Designing a minibinder against an Arenibacter DUF4019 domain-containing protein

A proline sits in a loop of the target, ringed by hydrophobic side chains from a 68-residue minibinder. The target is a DUF4019 domain-containing protein from Arenibacter, possibly just one domain of it. All structures and effects on binding here are a prediction model's estimates, presumably reasonable but not measured.

Target sequence: MKKSMYKYLVFLVFTGLLSCKSDPKNEKVENVQSEATVSNELKQEVIQDAKGWLGLIYDQDYSQSWDNAASLFQRAVTKEQWTQQLSGIVPPLGEVISRDVISSEYQTTLPGAPDGEYIVIQFKTSFENKNESIETVTQMKDGDQWKVSGYFIK

Starting binder: SEEFLERLVEDEDSGFVPLFDEGMDRAMRRAKELFERGDEASYREIERIMEVLPKPARRRIADYIKED

Folding the sequences together gives this model.
Amino acid sequence: MKKSMYKYLVFLVFTGLLSCKSDPKNEKVENVQSEATVSNELKQEVIQDAKGWLGLIYDQDYSQSWDNAASLFQRAVTKEQWTQQLSGIVPPLGEVISRDVISSEYQTTLPGAPDGEYIVIQFKTSFENKNESIETVTQMKDGDQWKVSGYFIK
Amino acid sequence: SEEFLERLVEDEDSGFVPLFDEGMDRAMRRAKELFERGDEASYREIERIMEVLPKPARRRIADYIKED
């Protein structure tokens, strides 16, 4: 039978310019209109789960972050590949100074992904060595649980 | 107009997002349709598509739009 799966790995070129300390920015979560929707309570739970998951990564517990990811993610990248990638990306950033949610969107069709249920979360994040990054955490419904299916930072 | 596409691709990023052929094909076709409509709402929708994708996926979409 046909099956198609892509893996994608990007190594970061850092151009960090440390300019200022973070602000406790507005925590505005935009109301996102879609053809299907989920409750704001669910979105808040998924946002908190995403922050917890990022906590694993930025405490350098990469193995656990893989263990907690969605099965779709686990099939697309091995724990060893994930750990190796993050070990090159995370330590140069330094500690997180601030992380503020700037959007969360529920979608049933996500670019580059199979159909399903997704909540895409974006954070504005400042690190000691990189100011004003955008972190994109995608969560998917994997069985009865919401789990991370993708993460990138720019 | 092609400057718009270049700006959407230029940011560097790192991380991992699994990409699937069928999902990428739909995204590419949709973005090309929107680009050819050319109105402001269509361009904002292209931005929303690109926003959730890492740079190599954004480049694939931009290159697909430019074909033909």
């Amino acid at each position: 039978m046909k099956k198609s799966m892509y893996k994608y790995l990007v190594f970061l070129v850092f151009t960090g310019l440390l300019s200022c300390k973070s602000d406790p920015k507005n925590e505005k979560v935009e109301n996102v209109q879609s053809e299907a929707t989920v409750s704001n309570e669910l979105k808040q739970e998924v946002i908190q789960d995403a922050k917890g998951w990022l906590g694993l990564i930025y405490d350098q517990d990469y193995s656990q972050s893989w263990d907690n990811a969605a099965s779709l993610f686990q099939r697309a990248v091995t724990k060893e590949q994930w750990t190796q990638q993050l070990s090159g990306i995370v330590p140069p950033l330094g500690e997180v100074i601030s992380r503020d949610v700037i959007s969360s969107e529920y979608q049933t069709t996500l670019p580059g992904a199979p159909d399903g249920e997704y909540i895409v979360i974006q954070f504005k994040t400042s690190f000691e060595n990189k100011n004003e990054s955008i972190e994109t955490v995608t969560q998917m419904k994997d069985g009865d649980q919401w789990k991370v299916s993708g993460y990138f930072i720019k | 107009s092609e400057e718009f596409l270049e700006r959407l691709v230029e940011d560097e990023d790192s991380g991992f997002v699994p990409l699937f052929d069928e999902g990428m094909d739909r995204a590419m076709r949709r973005a090309k349709e929107l680009f050819e409509r050319g109105d402001e709402a269509s361009y904002r929708e292209i931005e929303r598509i690109m926003e959730v994708l890492p740079k190599p996926a954004r480049r694939r979409i931009a290159d697909y739009i430019k074909e033909d």

That proline is the target's P111, and the binder's A27, I49, V52 and L53 surround it. Nearby, the binder's S14 and F16 pair their backbones with the target strand at I153 and Y151. Every mutation below is in the binder, and each mutant is built from, and compared with, the best design so far.

Q: A27, in the binder's second helix, rests against target P111. I was wondering whether A27R makes for a weaker or a stronger binder?

A: A far weaker one, by prediction. The model finds no reliable placement for the mutant, probably because a long, charged arginine cannot fit where a methyl group met the proline.

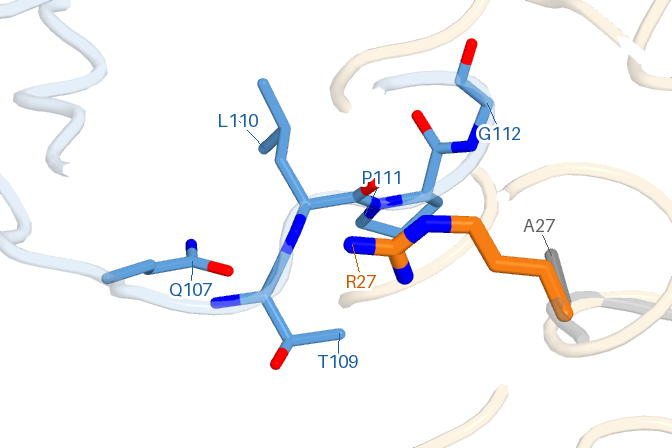
A27R laid onto the earlier design's pose, with the old side chain gray, the new one orange and target residues, including L110, P111 and G112, blue. In every panel, a dashed line is a polar contact in that particular model; the text goes by what most predictions agree on, which may be fewer bonds.

Q: The binder's loop residue D13 lies against target F152 and K154. How is binding affected by D13G?

A: Predicted binding drops sharply, and no convincing complex emerges. Glycine may leave the chain too flexible just before the strand that pairs with the target.

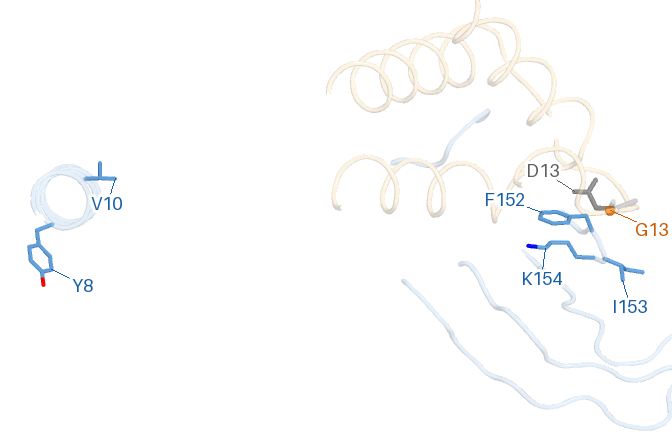
D13G, with target F152, I153 and K154.

Q: K55, in the binder's fourth helix, has no lasting contact with the target. Does K55L bind more tightly than the best design so far?

A: No, modelled binding is weaker. Leucine finds no steady partner either, though the binder shifts and its F20 reaches target A113. The contacts do not explain the loss.

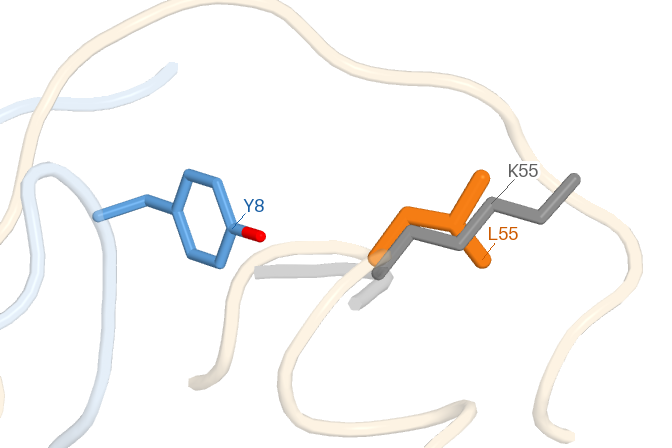
K55L, with target Y8.

Q: The binder's E22, in the second helix, has no regular target partner, while its loop residue L53 touches target P111. May I ask whether E22K/L53Q binds less or more avidly?

A: Much less avidly, the model predicts, and it cannot place the binder with confidence. A polar glutamine beside the proline is a plausible cause, but the charge reversal at position 22 could also matter.

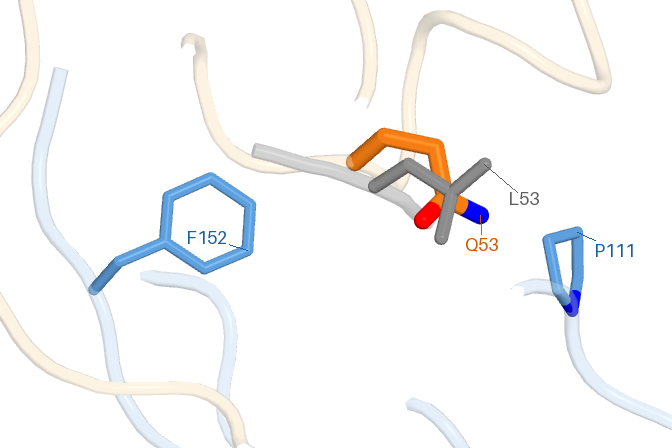
L53Q, with target P111 and F152.

Q: G15, in the binder's strand, hydrogen-bonds through its backbone to target Q85. Might you tell me whether G15L weakens or strengthens binding?

A: It greatly weakens predicted binding, leaving no dependable bound arrangement. The paired strand probably lies too close to the target to admit a bulky side chain here.

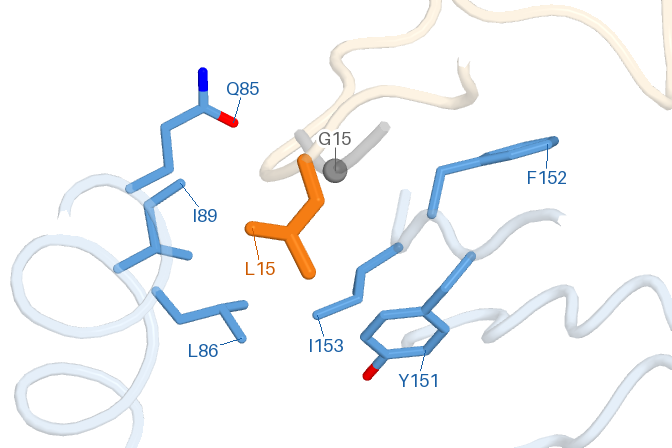
G15L, with target Q85, L86, I89 and Y151.

Q: The binder's strand residue F16 nestles among target F73, A76, V77 and W82. How does F16Y affect binding?

A: Negatively, in the model. The binder moves, and tyrosine keeps the backbone bond to target Y151 but now leans on target W82 and Q85. The added hydroxyl may suit this hydrophobic pocket poorly.

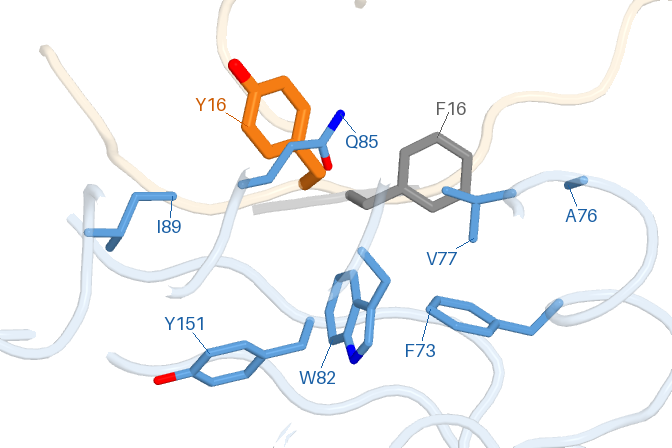
F16Y, with target F73, A76, V77, W82 and Q85.

Q: I49, in the binder's third helix, presses on target P111. Does the I49Y mutant bind more tightly?

A: No, it is predicted to bind more weakly. Tyrosine still meets the proline, but the binder repositions and its F20 settles against target G112. Making room for the larger ring may disturb the fit.

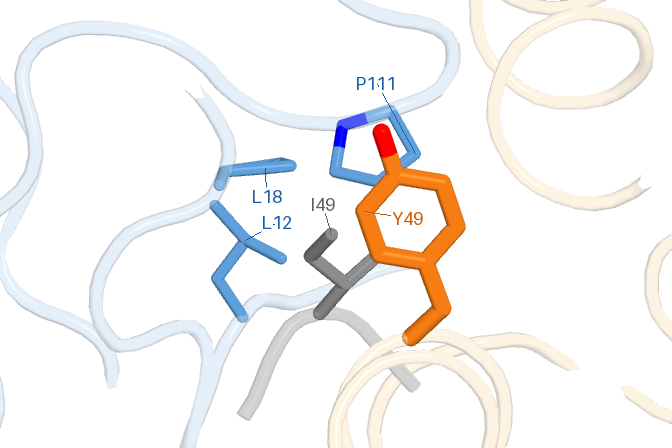
I49Y, with target L12, L18 and P111.

Q: V17, just past the binder's strand, contacts target F152. Could you tell me whether V17L binds less or more avidly?

A: More avidly, by prediction, and V17L is carried forward. The binder shifts, with leucine lying against target G150. Its longer hydrophobic side chain may fit better across the face of the target strand.

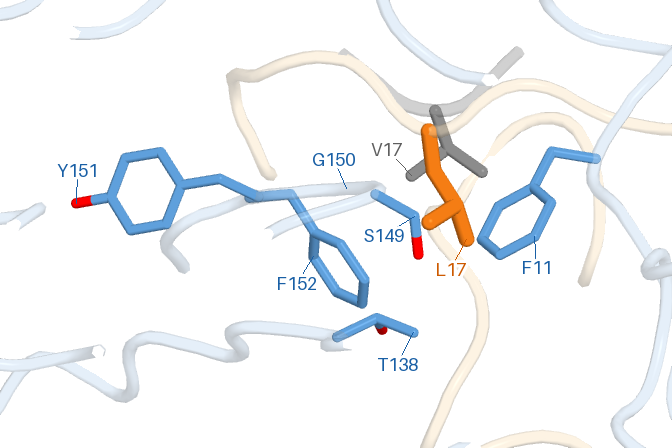
V17L, with target G150, Y151 and F152.

Q: In this new best design, the binder's loop residue L19 touches target Y8. I was wondering whether L19V makes it a weaker or a stronger binder?

A: A weaker one, as computed. Valine holds no steady contact, and as the binder moves, its P18 comes away from target L72 and F73. The shorter, beta-branched residue may alter the shape of the loop.

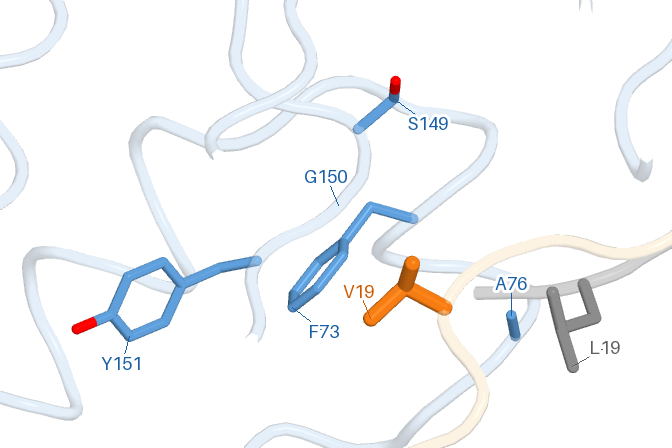
L19V, with the old binder laid onto the new pose and target F73, A76 and Y151 shown.

Q: The binder's R30, in the second helix, has no stable target contact, while its V52, in the third, touches target P111 and V120. How is binding affected by R30A/V52L?

A: Negatively, the model suggests. In the shifted binder, A30 has no steady partner, L52 keeps only target P111, and L17 leaves target G150. This mutant alone cannot show which mutation is responsible.

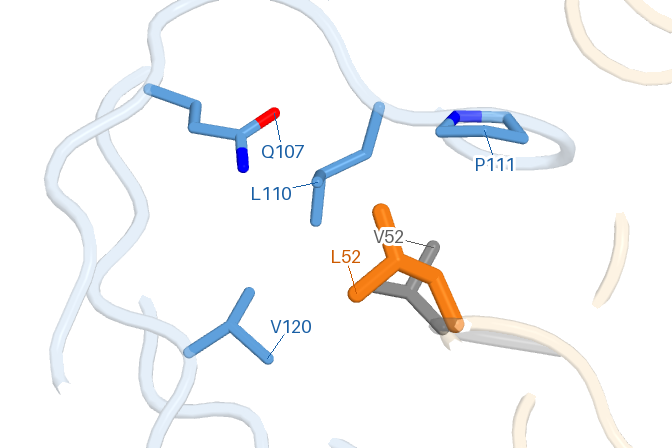
V52L, with target L110, P111 and V120.

Q: Taken alone, R30A removes that arginine, which has no lasting hold on the target. Does this mutant bind more tightly than the best design so far?

A: No, predicted binding is weaker. The binder shifts, and alanine gains no contact. Direct contacts offer no explanation, though arginine may help support the binder's own fold.

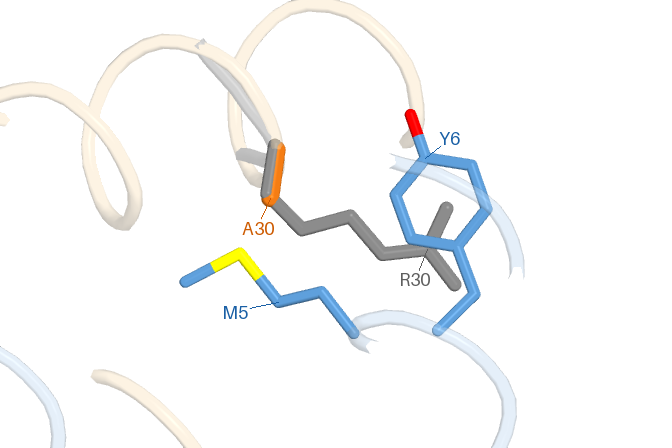
R30A, with the old binder laid onto the new pose and target M5 and Y6 shown.

Q: V52L alone enlarges the valine that meets target P111 and V120. May I ask whether it binds less or more avidly?

A: Less avidly, in the model. The binder moves, and this time leucine keeps target V120 but loses the proline. Both mutants containing it suggest that leucine cannot bridge these residues as the compact valine does.

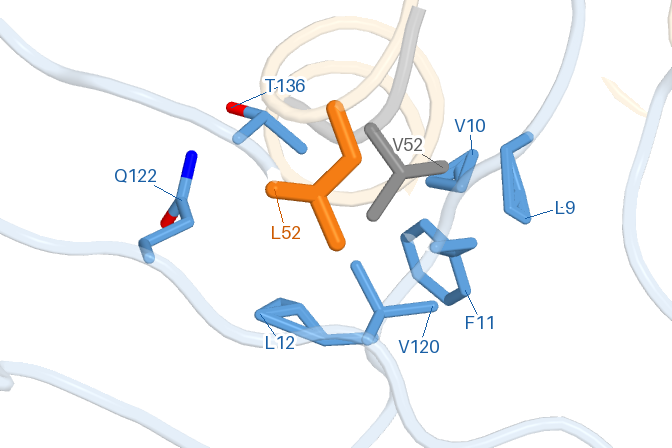
V52L, with target V120, Q122 and T136.

Q: The binder's F16 now touches target K7 and Y8 as well as its pocket, and its loop residue F20 lies on target F11, L72 and P114. Might you tell me whether F16Y/F20I weakens or strengthens binding?

A: It is predicted to weaken it greatly. The binder shifts, yet tyrosine stays in the pocket and hydrogen-bonds to the backbone of target A76. Isoleucine touches target A113 and P114 but loses target F11 and L72. Losing that aromatic coverage may add to the cost of tyrosine, although F20I is not tried alone.

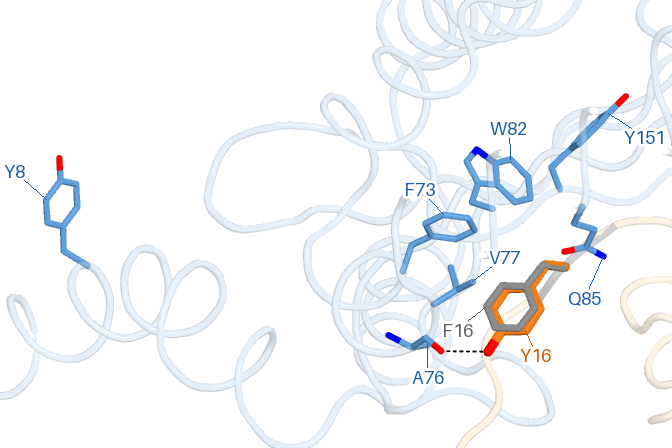
F16Y, with target F73, A76, V77 and W82.

Q: G23, in the binder's second helix, only grazes target G112 and A113, and E45, in its third, has no steady target partner. How is binding affected by G23S/E45A?

A: Positively, by prediction, and both mutations join V17L. The binder resettles with serine hydrogen-bonded to the backbone of target L110, G112 and A113, while its A45 stays unengaged. A small hydroxyl satisfying exposed loop backbone is a plausible benefit, but the effects of the two mutations cannot be separated.

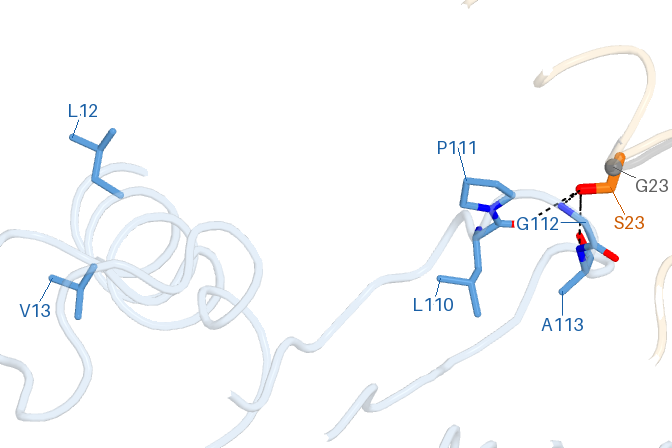
G23S, with target L110, P111, G112 and A113.

Q: The binder's D13 still lies against target F152 and K154. Does D13S bind more tightly than the best design so far?

A: Yes, it is expected to bind more tightly, and D13S is kept. Serine merely brushes target F152, I153 and K154, but the binder's R58 no longer sits close to the like-charged target K154. Easing that repulsion may help, and serine presumably restrains the backbone more than glycine does.

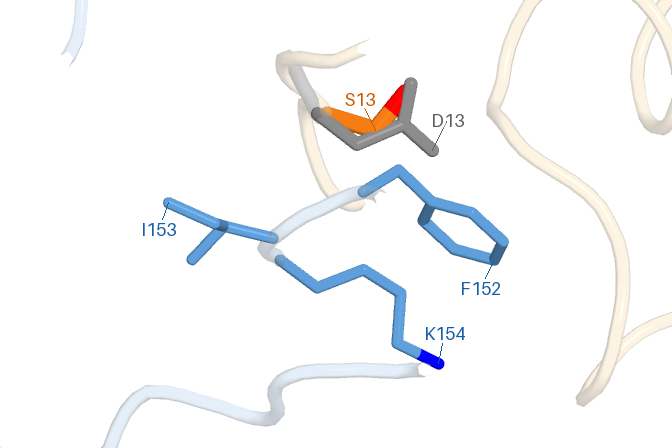
D13S, with target F152, I153 and K154.

Q: M24, in the binder's second helix, covers target G112. Could you tell me whether M24T binds less or more avidly?

A: Far less avidly, as modelled, with no trustworthy placement. Threonine may be too short to reach the glycine, and its beta branch tends to suit helices poorly.

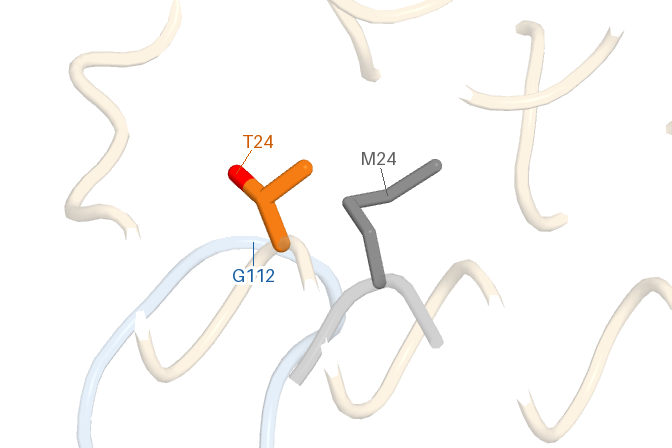
M24T, with target G112.

Q: In the binder's loops, E12 skims target I153 and K154, and L53 rests on target P111. I was wondering whether E12D/L53V gives a weaker or a stronger binder?

A: A much weaker one, the model predicts, and the bound position becomes uncertain. Both mutants that replace L53 fare badly, hinting that leucine's reach and hydrophobicity matter, but each also carries another mutation.

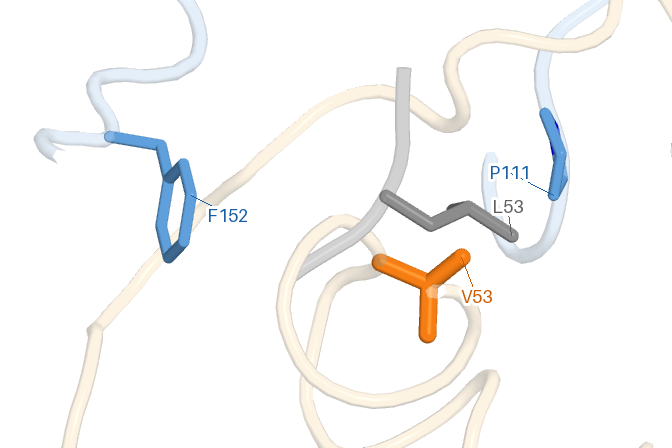
L53V, with target P111 and F152.

Q: The binder's loop residue P18 sits against L72, F73 and A76 on a target helix. How is binding affected by P18F?

A: Very negatively, by prediction, with no well-defined complex. Phenylalanine probably crowds the helix while also removing proline's restraint on the loop.

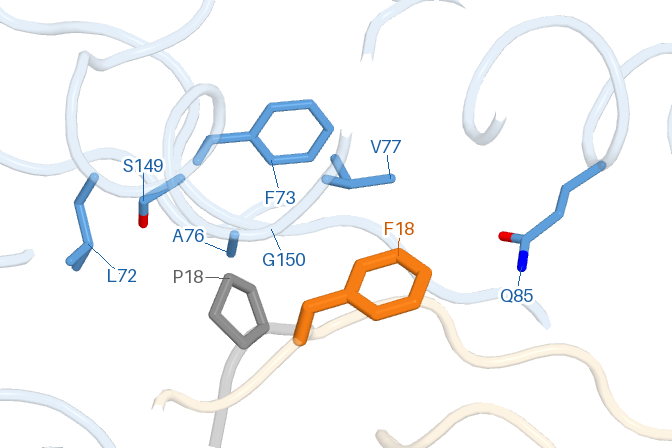
P18F, with target L72, F73 and A76.

The best design overall is D13S/V17L/G23S/E45A. It is predicted to bind far better than the starting design, and its interface is modelled with confidence.

Final binder: SEEFLERLVEDESSGFLPLFDESMDRAMRRAKELFERGDEASYRAIERIMEVLPKPARRRIADYIKED

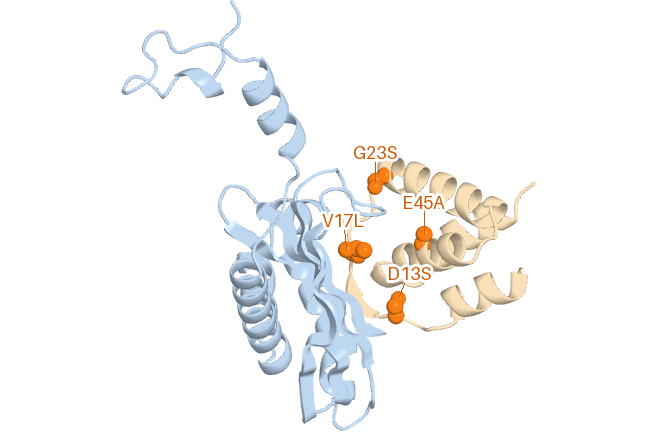
The whole final complex, with the target pale blue, the binder pale orange and the side chains that differ from the start as orange spheres.

Against this target, the predictions favor a short binder strand whose S14 and F16 pair with target I153 and Y151, with glycine between them. They favor phenylalanine at binder position 16 for the pocket of target F73, A76, V77 and W82, followed by leucine at 17, proline at 18, leucine at 19 and probably phenylalanine at 20. Just before the strand, serine at 13 does better than aspartate or glycine.

Around target P111, they favor closely fitting aliphatic side chains: the binder's A27, I49, V52 and probably L53, with its M24 over target G112. The binder's S23, gained together with A45, offers a hydroxyl to that loop's backbone, and its R26 forms a salt bridge with target D115.

The predictions argue against the larger side chains tried at binder positions 15, 16, 18, 27, 49 and 52, and against shorter, beta-branched ones at 19 and 24. They also favor keeping the binder's R30 and K55, so a residue without a steady target contact is not necessarily free to change.